The target was the bacterial molybdopterin synthase catalytic subunit.

Target sequence: MATVGMDFCELTTGPINVNLVARRVVPPECGATVTLDGYARRFTKVKTTGEIRETLYLEYEAYEGMALKEMRKLIDAAHSKFEISNIGIVHRTGKLEIGETSVVISVAAPHRKDAFAACEWLIKELKQTVPIWKKEVYADGEAWSEGEAAS

Starting minibinder sequence: GLSPEEREKRIEKFLDKIVEFMKEKGVSEETRRKIKRRLKAFIQWFLENPGDEDFDKAARKMLRRYLDPELAEEIMKKVEEFLKEFQ

Predicted complex (target, then binder):
């Protein structure tokens, strides 16, 4: 037990190891871990029309310095709002194929209710403040969408 | 220079003007709220990292995700003018 769980946030161009993110947040006293694995899906329902579009792949861009700073701010804010131990956030940038993980948020906490609440709050806030943008490339065109870091 | 509290007050005053401008242009309340939050974070980032050559491009990209290009450019010019007053 030489390694203690820790807060962290990262941007990466390579595949995300979801299990490794979850393992990095676990302190010895942790009672629960909740992990959100956001990944590219093939079909997207357009909210305004109900139209289903087939996604071929995604591309993510980030304003990297600011994105990391904003993710750190969210981690700090979550510690203030919830009884949690550690948070890991990893977001991928660049091209993603369908089924690949774009974002992982793992929250370790003494009690599962706090881990669930914080994880949901974090993904919602990340979508609203972190400068990461998703381009969806469809079978019949492409569009940049408002960044929900988790697809 | 300005205290963190005075800086925050100036930023909020400016953002309120931007929100009113967007309201006059017909931008929905939901979109105005989203833009205000994101623009505040961008401005704070710039003030902590002056001279970042990518700021203008990134901020314009953010605004264009919500707004047509003409309105996004109008707002970005107001942001650029505001930031010059801090420098």
């Amino acid at each position: 037990m030489a390694t203690v769980g820790m807060d962290f946030c990262e941007l990466t161009t390579g595949p995300i190891n979801v299990n490794l993110v979850a393992r990095r947040v676990v302190p010895p006293e942790c009672g629960a871990t909740v992990t959100l694995d956001g990944y590219a899906r093939r079909f997207t329902k357009v909210k305004t029309t109900g139209e289903i579009r087939e996604t071929l792949y995604l591309e993510y861009e980030a304003y990297e310095g600011m994105a990391l700073k904003e993710m750190r701010k969210l981690i700090d804010a979550a510690h203030s709002k919830f009884e949690i131990s550690n948070i890991g956030i990893v977001h991928r940038t660049g091209k993603l194929e369908i089924g690949e993980t774009s974002v992982v948020i793992s929250v370790a906490a003494p009690h599962r209710k706090d881990a669930f609440a914080a994880c949901e709050w974090l993904i919602k806030e990340l979508k609203q403040t972190v400068p990461i943008w998703k381009k969806e490339v469809y079978a019949d065109g492409e569009a940049w969408s408002e960044g929900e870091a988790a697809s | 220079g300005l205290s963190p509290e005075e800086r925050e007050k100036r930023i909020e005053k400016f953002l309120d003007k931007i929100v009113e401008f967007m309201k006059e242009k017909g931008v929905s309340e939901e979109t105005r709220r989203k833009i205000k939050r994101r623009l505040k974070a961008f401005i704070q980032w710039f003030l902590e990292n002056p001279g970042d050559e990518d700021f203008d491009k990134a901020a314009r990209k953010m605004l264009r995700r919500y707004l047509d290009p003409e309105l996004a450019e109008e707002i970005m010019k107001k942001v650029e003018e505001f930031l010059k007053e801090f420098q």

All structures and binding outcomes described here were computed predictions; none was measured experimentally.

In the binder mutant p.Ala41Gly/p.Glu48Asp, predicted recognition of the target was essentially intact. Position 41 only grazed target Met66 and Glu70 with either residue. The shorter Asp48 lost the salt bridge to target Lys69, suggesting that this pair contributed little. The starting design remained the incumbent, the best design so far.

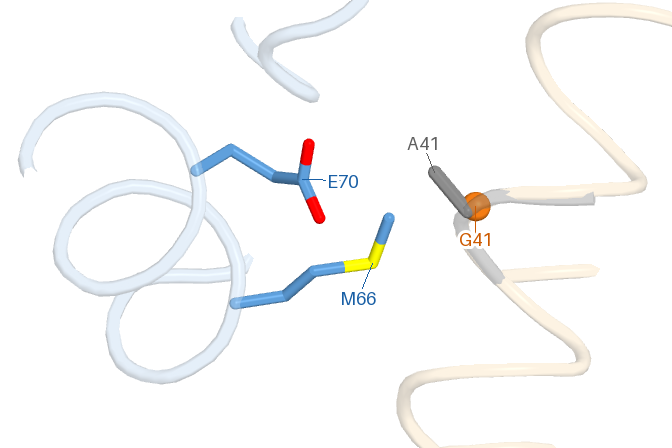
The p.Ala41Gly site with target Met66 and Glu70 (old side chain gray, new orange, target residues blue). These views use one predicted model apiece and draw its polar contacts as dashes; the description keeps to bonds found in a majority of the models.

After p.Arg65Leu/p.Tyr66Phe, the binder showed a large gain in predicted affinity, and this mutant became the incumbent. Arg65, in helix 3, had lain against target Trp133, Ser145 and Glu146 and hydrogen-bonded to the Ser145 backbone. Leu65 gave up that bond and nestled against target Trp133, Trp144 and Ser145, while Phe66 met target Glu146 more fully than tyrosine had. Binder Arg38 gained a salt bridge to the same glutamate, and binder Ala41 reached target Thr129. Less polar side chains may have suited this aromatic patch, although neither mutation was tested alone.

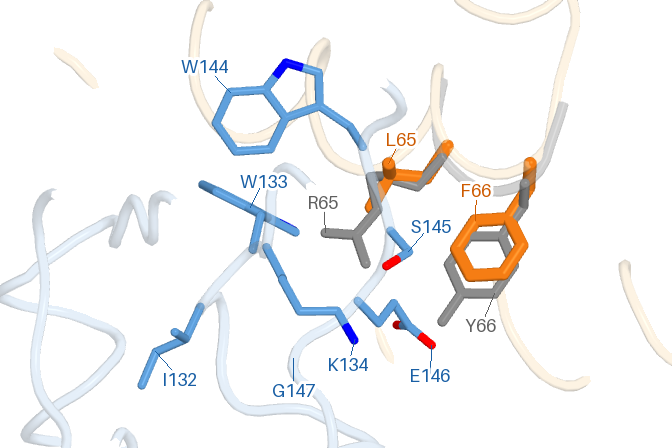
The p.Arg65Leu/p.Tyr66Phe sites with target Trp133, Trp144, Ser145, Glu146 and their neighbors.

With p.Trp45Tyr/p.Met62Phe, the modelled hold on the target loosened, and the pair was dropped. Tyr45 still covered target Tyr63, Gly65, Met66 and Lys69 but lacked tryptophan's hydrogen bond to Tyr63. Phe62, like methionine, only brushed target Trp133. Binder Arg37, Arg38 and Ala41 also changed their contacts around target Gln128 and Thr129. The rigid ring at position 62 may have disturbed the fit, but the contacts did not establish a cause.

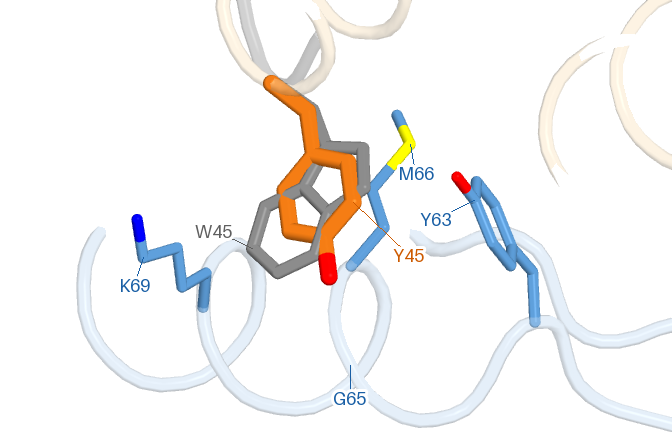
The p.Trp45Tyr site with target Tyr63, Gly65, Met66 and Lys69.

With p.Gln44Met/p.Met76Leu, the binder was expected to bind about as tightly, so the incumbent stood. Position 44 exchanged a glancing contact with target Lys73 for one with Lys69, and position 76 stayed off the interface. Binder Phe66 lost its packing against target Glu146 at no evident cost.

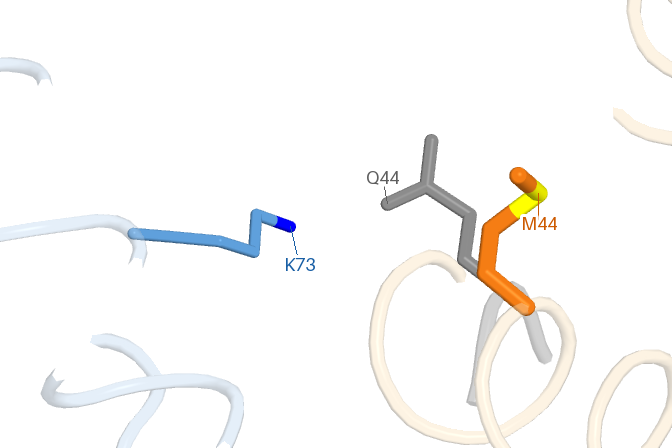
The p.Gln44Met site with target Lys73.

For p.Trp45Tyr/p.Ala58Tyr, the computed call was better binding, and both mutations were carried forward. Ala58 had reached only target Tyr63, whereas Tyr58 spread across target Glu61, Ala62, Tyr63 and Trp133 and hydrogen-bonded to Glu61. Binder Lys57 gained a salt bridge to that glutamate, and binder Asp54 met target Tyr63. Tyr45 again lacked the hydrogen bond to target Tyr63. Filling the space beside position 58 with a hydroxyl-bearing ring was a plausible source of the gain, though this was not isolated.

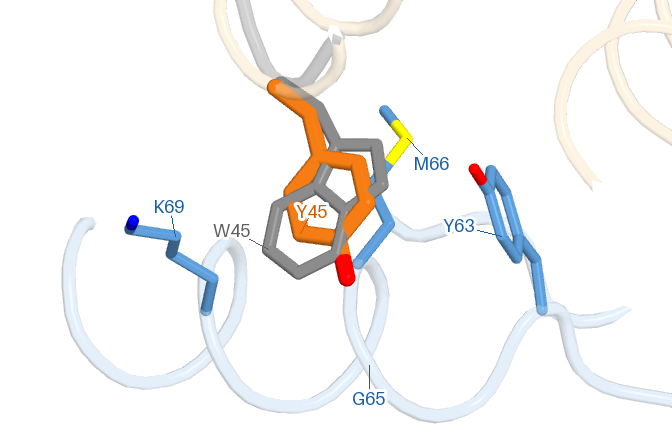
The p.Trp45Tyr site beside target Tyr63, Gly65, Met66 and Lys69.

The pair p.Leu2Ile/p.Asp56Pro was predicted to be neutral for binding and was not kept. Neither position engaged the target steadily, before or after. Binder Lys61 gained packing against target Glu61, while binder Asp54 slipped off target Tyr63.

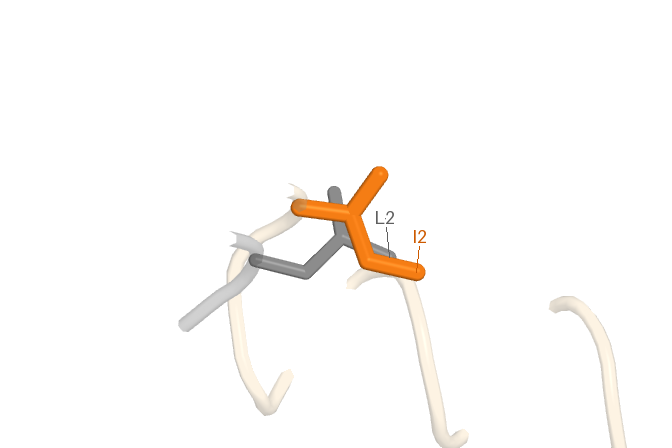
The p.Leu2Ile site, with no target residue near enough to draw.

In the p.Tyr58Leu/p.Lys61Ile mutant, predicted recognition was far poorer than in the incumbent, which was retained. Leu58 still touched target Tyr63 and Trp133, and Ile61 kept target Trp133 but lost Trp144. Target Glu61, however, lost its hydrogen bond from binder Tyr58 and its salt bridges from binder Lys61 and Lys57. Aliphatic side chains cannot satisfy a carboxylate, so stripping these polar partners probably accounted for much of the loss.

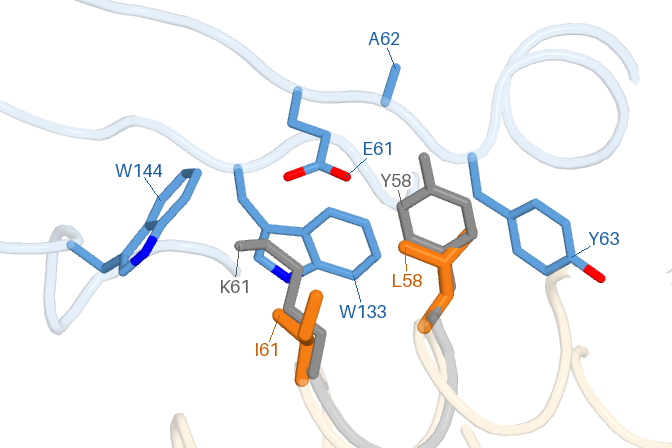
The p.Tyr58Leu/p.Lys61Ile sites with target Glu61, Ala62, Tyr63, Trp133 and Trp144.

After p.Phe42Tyr/p.Tyr58Trp, the binder showed a loss in computed affinity, and the incumbent stayed. Phe42 had rested on target Tyr63, Met66, Pro131 and Trp133; Tyr42 lost Pro131 and Trp133, perhaps because its hydroxyl suited this nonpolar surface poorly. Trp58 preserved tyrosine's packing but not its hydrogen bond to target Glu61, and the salt bridge from binder Lys57 also disappeared. Either mutation could have been responsible.

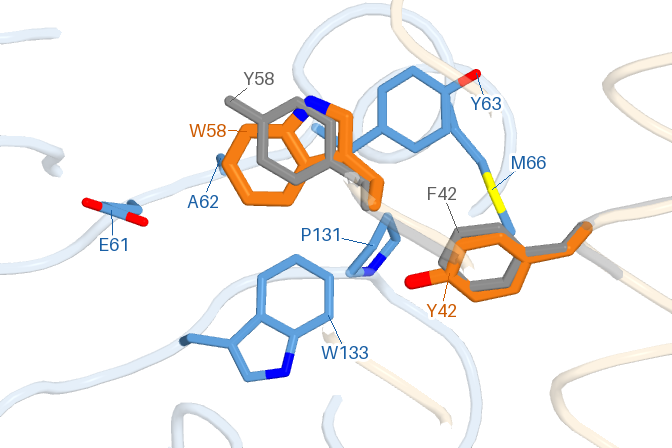
The p.Phe42Tyr/p.Tyr58Trp sites with target Glu61, Ala62, Tyr63, Met66, Pro131 and Trp133.

With p.Arg38Asp/p.Lys61Gln, the predicted hold loosened greatly, and the mutant was discarded. Arg38, in helix 2, had hydrogen-bonded to the backbone of target Lys127 and Gln128 and paired with target Glu146. Asp38 lost these interactions and placed a negative charge near that glutamate. Gln61 kept target Trp133 but lost Trp144 and the salt bridge to target Glu61. Lost charge pairing and added repulsion probably acted together.

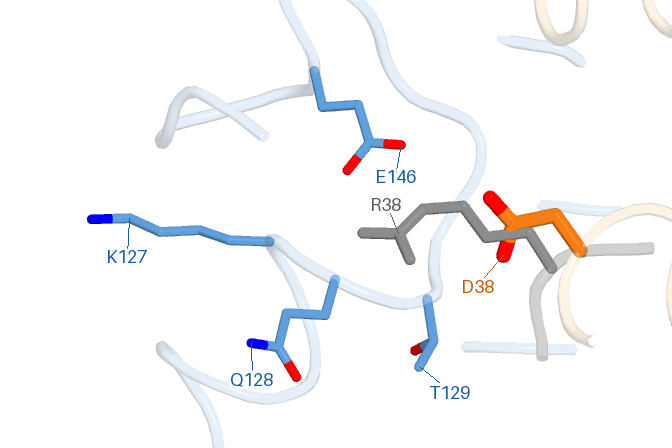
The p.Arg38Asp site with target Lys127, Gln128, Thr129 and Glu146.

With p.Phe55Tyr/p.Phe66Ala, binding was expected to be about as tight, leaving the incumbent in place. Either ring at position 55 only skimmed target Tyr63. Ala66 surrendered most of the contact with target Glu146, implying that the Phe66 ring was dispensable.

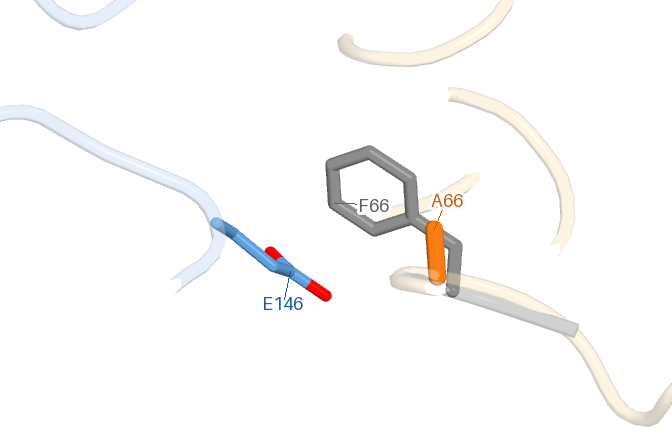
The p.Phe66Ala site with target Glu146.

For p.Arg38Glu/p.Asp52Ser, the computed call was far worse binding, and neither mutation was kept. Glu38 merely grazed target Gln128 and Thr129, without arginine's backbone hydrogen bonds or salt bridge. Ser52 lost the hydrogen bond and most of the packing that the loop aspartate had made with target Tyr63, and binder Phe42 left target Pro131. Both acidic replacements of Arg38 thus accompanied large losses, which pointed to an important arginine, although each came with another mutation.

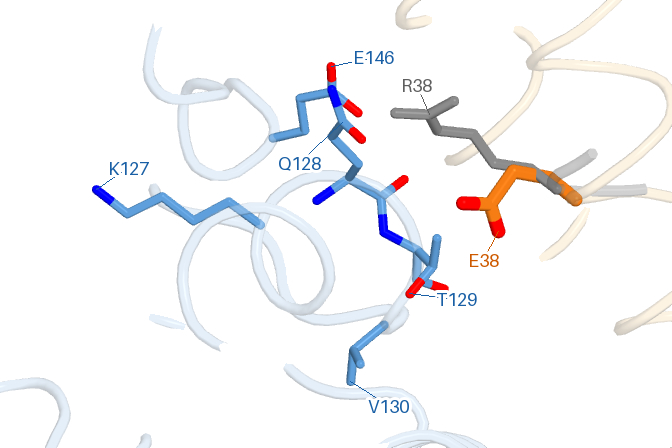
The p.Arg38Glu site with target Lys127, Gln128, Thr129, Val130 and Glu146.

The pair p.Arg7Leu/p.Arg37Ile was neutral for predicted binding and did not replace the incumbent. Position 7, in helix 1, had no stable target contact. Ile37 lost arginine's salt bridge to target Glu125 and most of its contact with target Gln128 and Thr129, so Arg37 appeared less important than neighboring Arg38. Binder Leu65 also shifted from target Trp133 and Trp144 to Glu146, suggesting that its exact packing was not critical.

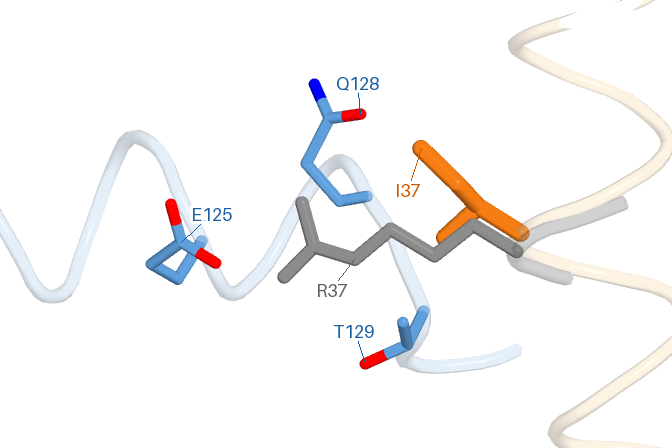
The p.Arg37Ile site with target Glu125, Gln128 and Thr129.

In the p.Gln44Arg/p.Lys84Ala mutant, modelled recognition was about the same, and the incumbent stood. Arg44 lost glutamine's faint contact with target Lys73, and position 84 lay outside the interface with either residue.

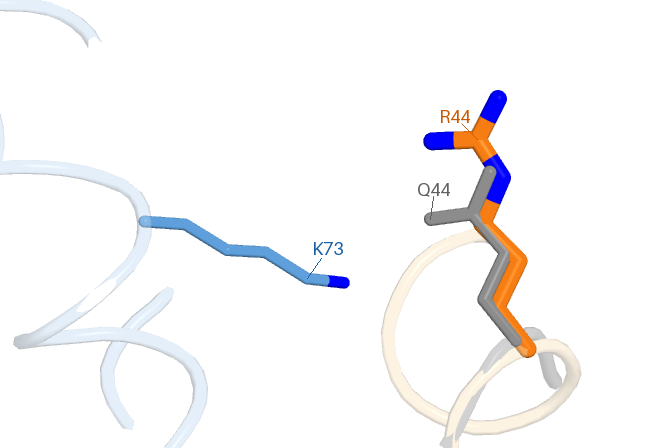
The p.Gln44Arg site with target Lys73.

After p.Gln44Asp/p.Phe55Leu, predicted affinity fell below that of the incumbent, and the pair was set aside. Asp44 made no lasting target contact, while Leu55 gained a backbone hydrogen bond with target Tyr63. Elsewhere, binder Ala41 and Lys61 gained packing, but binder Phe42 lost target Pro131. These mixed changes did not clearly explain the decline.

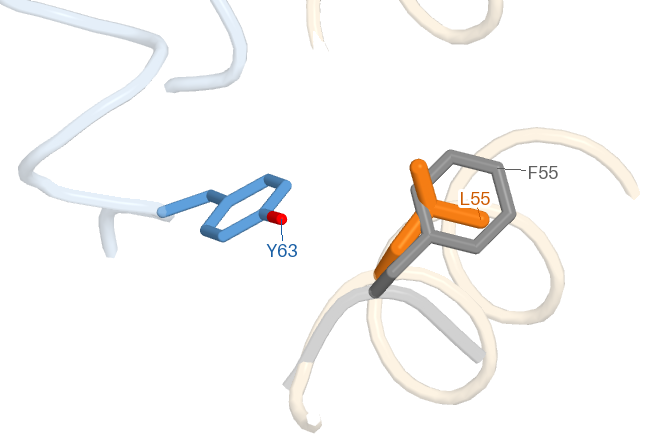
The p.Phe55Leu site with target Tyr63.

With p.Lys36Arg/p.Asn49Val, the computed hold was essentially unchanged, and the incumbent remained. Position 36 stayed clear of the target. Val49 leaned on target Lys69, which asparagine had only brushed, but this extra loop contact brought no evident benefit.

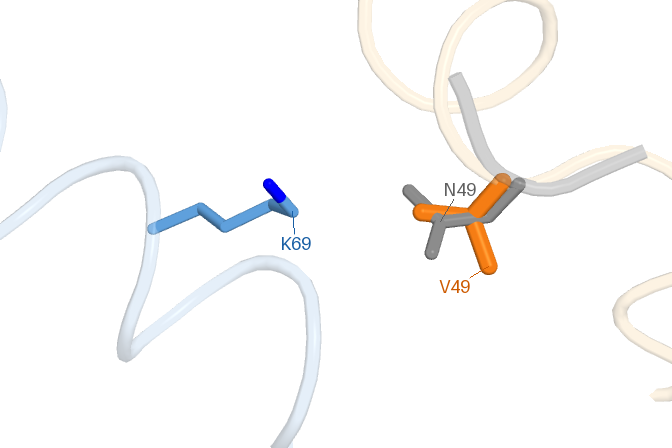
The p.Asn49Val site with target Lys69.

With p.Phe55Lys/p.Phe66Lys, the binder was expected to bind less tightly, and the mutant was not adopted. Lys66 replaced ring packing with a salt bridge to target Glu146. Lys55 remained marginal to target Tyr63, which gained binder Phe46 as a contact and lost binder Asp54. Exchanging hydrophobic rings for charges may have unsettled the binder's own packing, but the interface contacts offered no clear explanation.

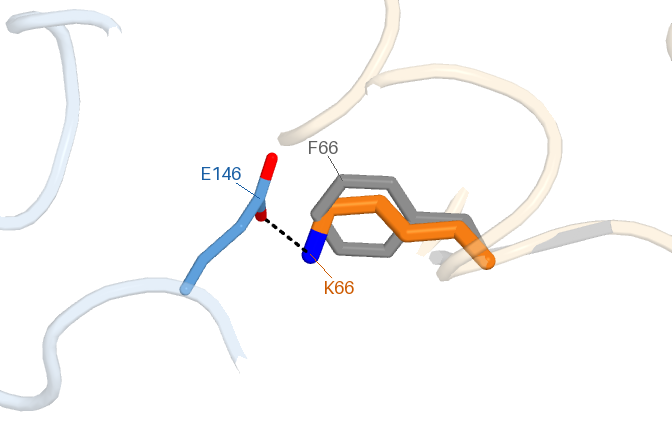
The p.Phe66Lys site with target Glu146.

The best design overall carried p.Trp45Tyr/p.Ala58Tyr/p.Arg65Leu/p.Tyr66Phe. It was predicted to bind far better than the starting design, and its interface was modelled with confidence.

Final sequence: GLSPEEREKRIEKFLDKIVEFMKEKGVSEETRRKIKRRLKAFIQYFLENPGDEDFDKYARKMLRLFLDPELAEEIMKKVEEFLKEFQ

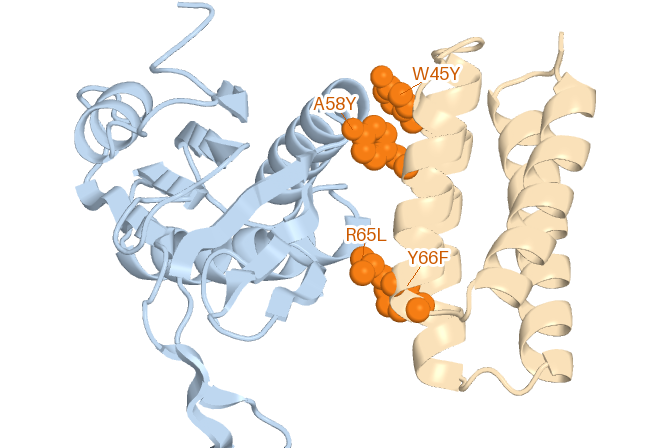
The final complex, with the target pale blue, the binder pale orange and side chains differing from the start as orange spheres.

The predictions favored a binder whose helices 2 and 3 covered the target surface around Tyr63, Met66, Pro131 and Trp133 while supplying polar partners to target Glu61 and Glu146. On the binder, this meant arginine at 38 for target Glu146 and the Lys127–Gln128 backbone, phenylalanine at 42 for the nonpolar patch, and tyrosine at 58 with lysine at 61, supported by Lys57, for target Glu61. An aromatic ring at 45 and aspartate at 52 flanked target Tyr63, and the favored design had nonpolar residues at 65 and 66, with no ring required at 66. Binder positions 37, 41, 48 and 49 tolerated the substitutions tried.

The predictions most strongly disfavored mutants with an acid at binder position 38 or without polar partners for target Glu61. Smaller losses accompanied tyrosine at 42 with tryptophan at 58, phenylalanine at 62, and both nonaromatic replacements at 55, which came with aspartate at 44 or lysine at 66. Because mutations were always paired, these preferences at individual positions remained inferences.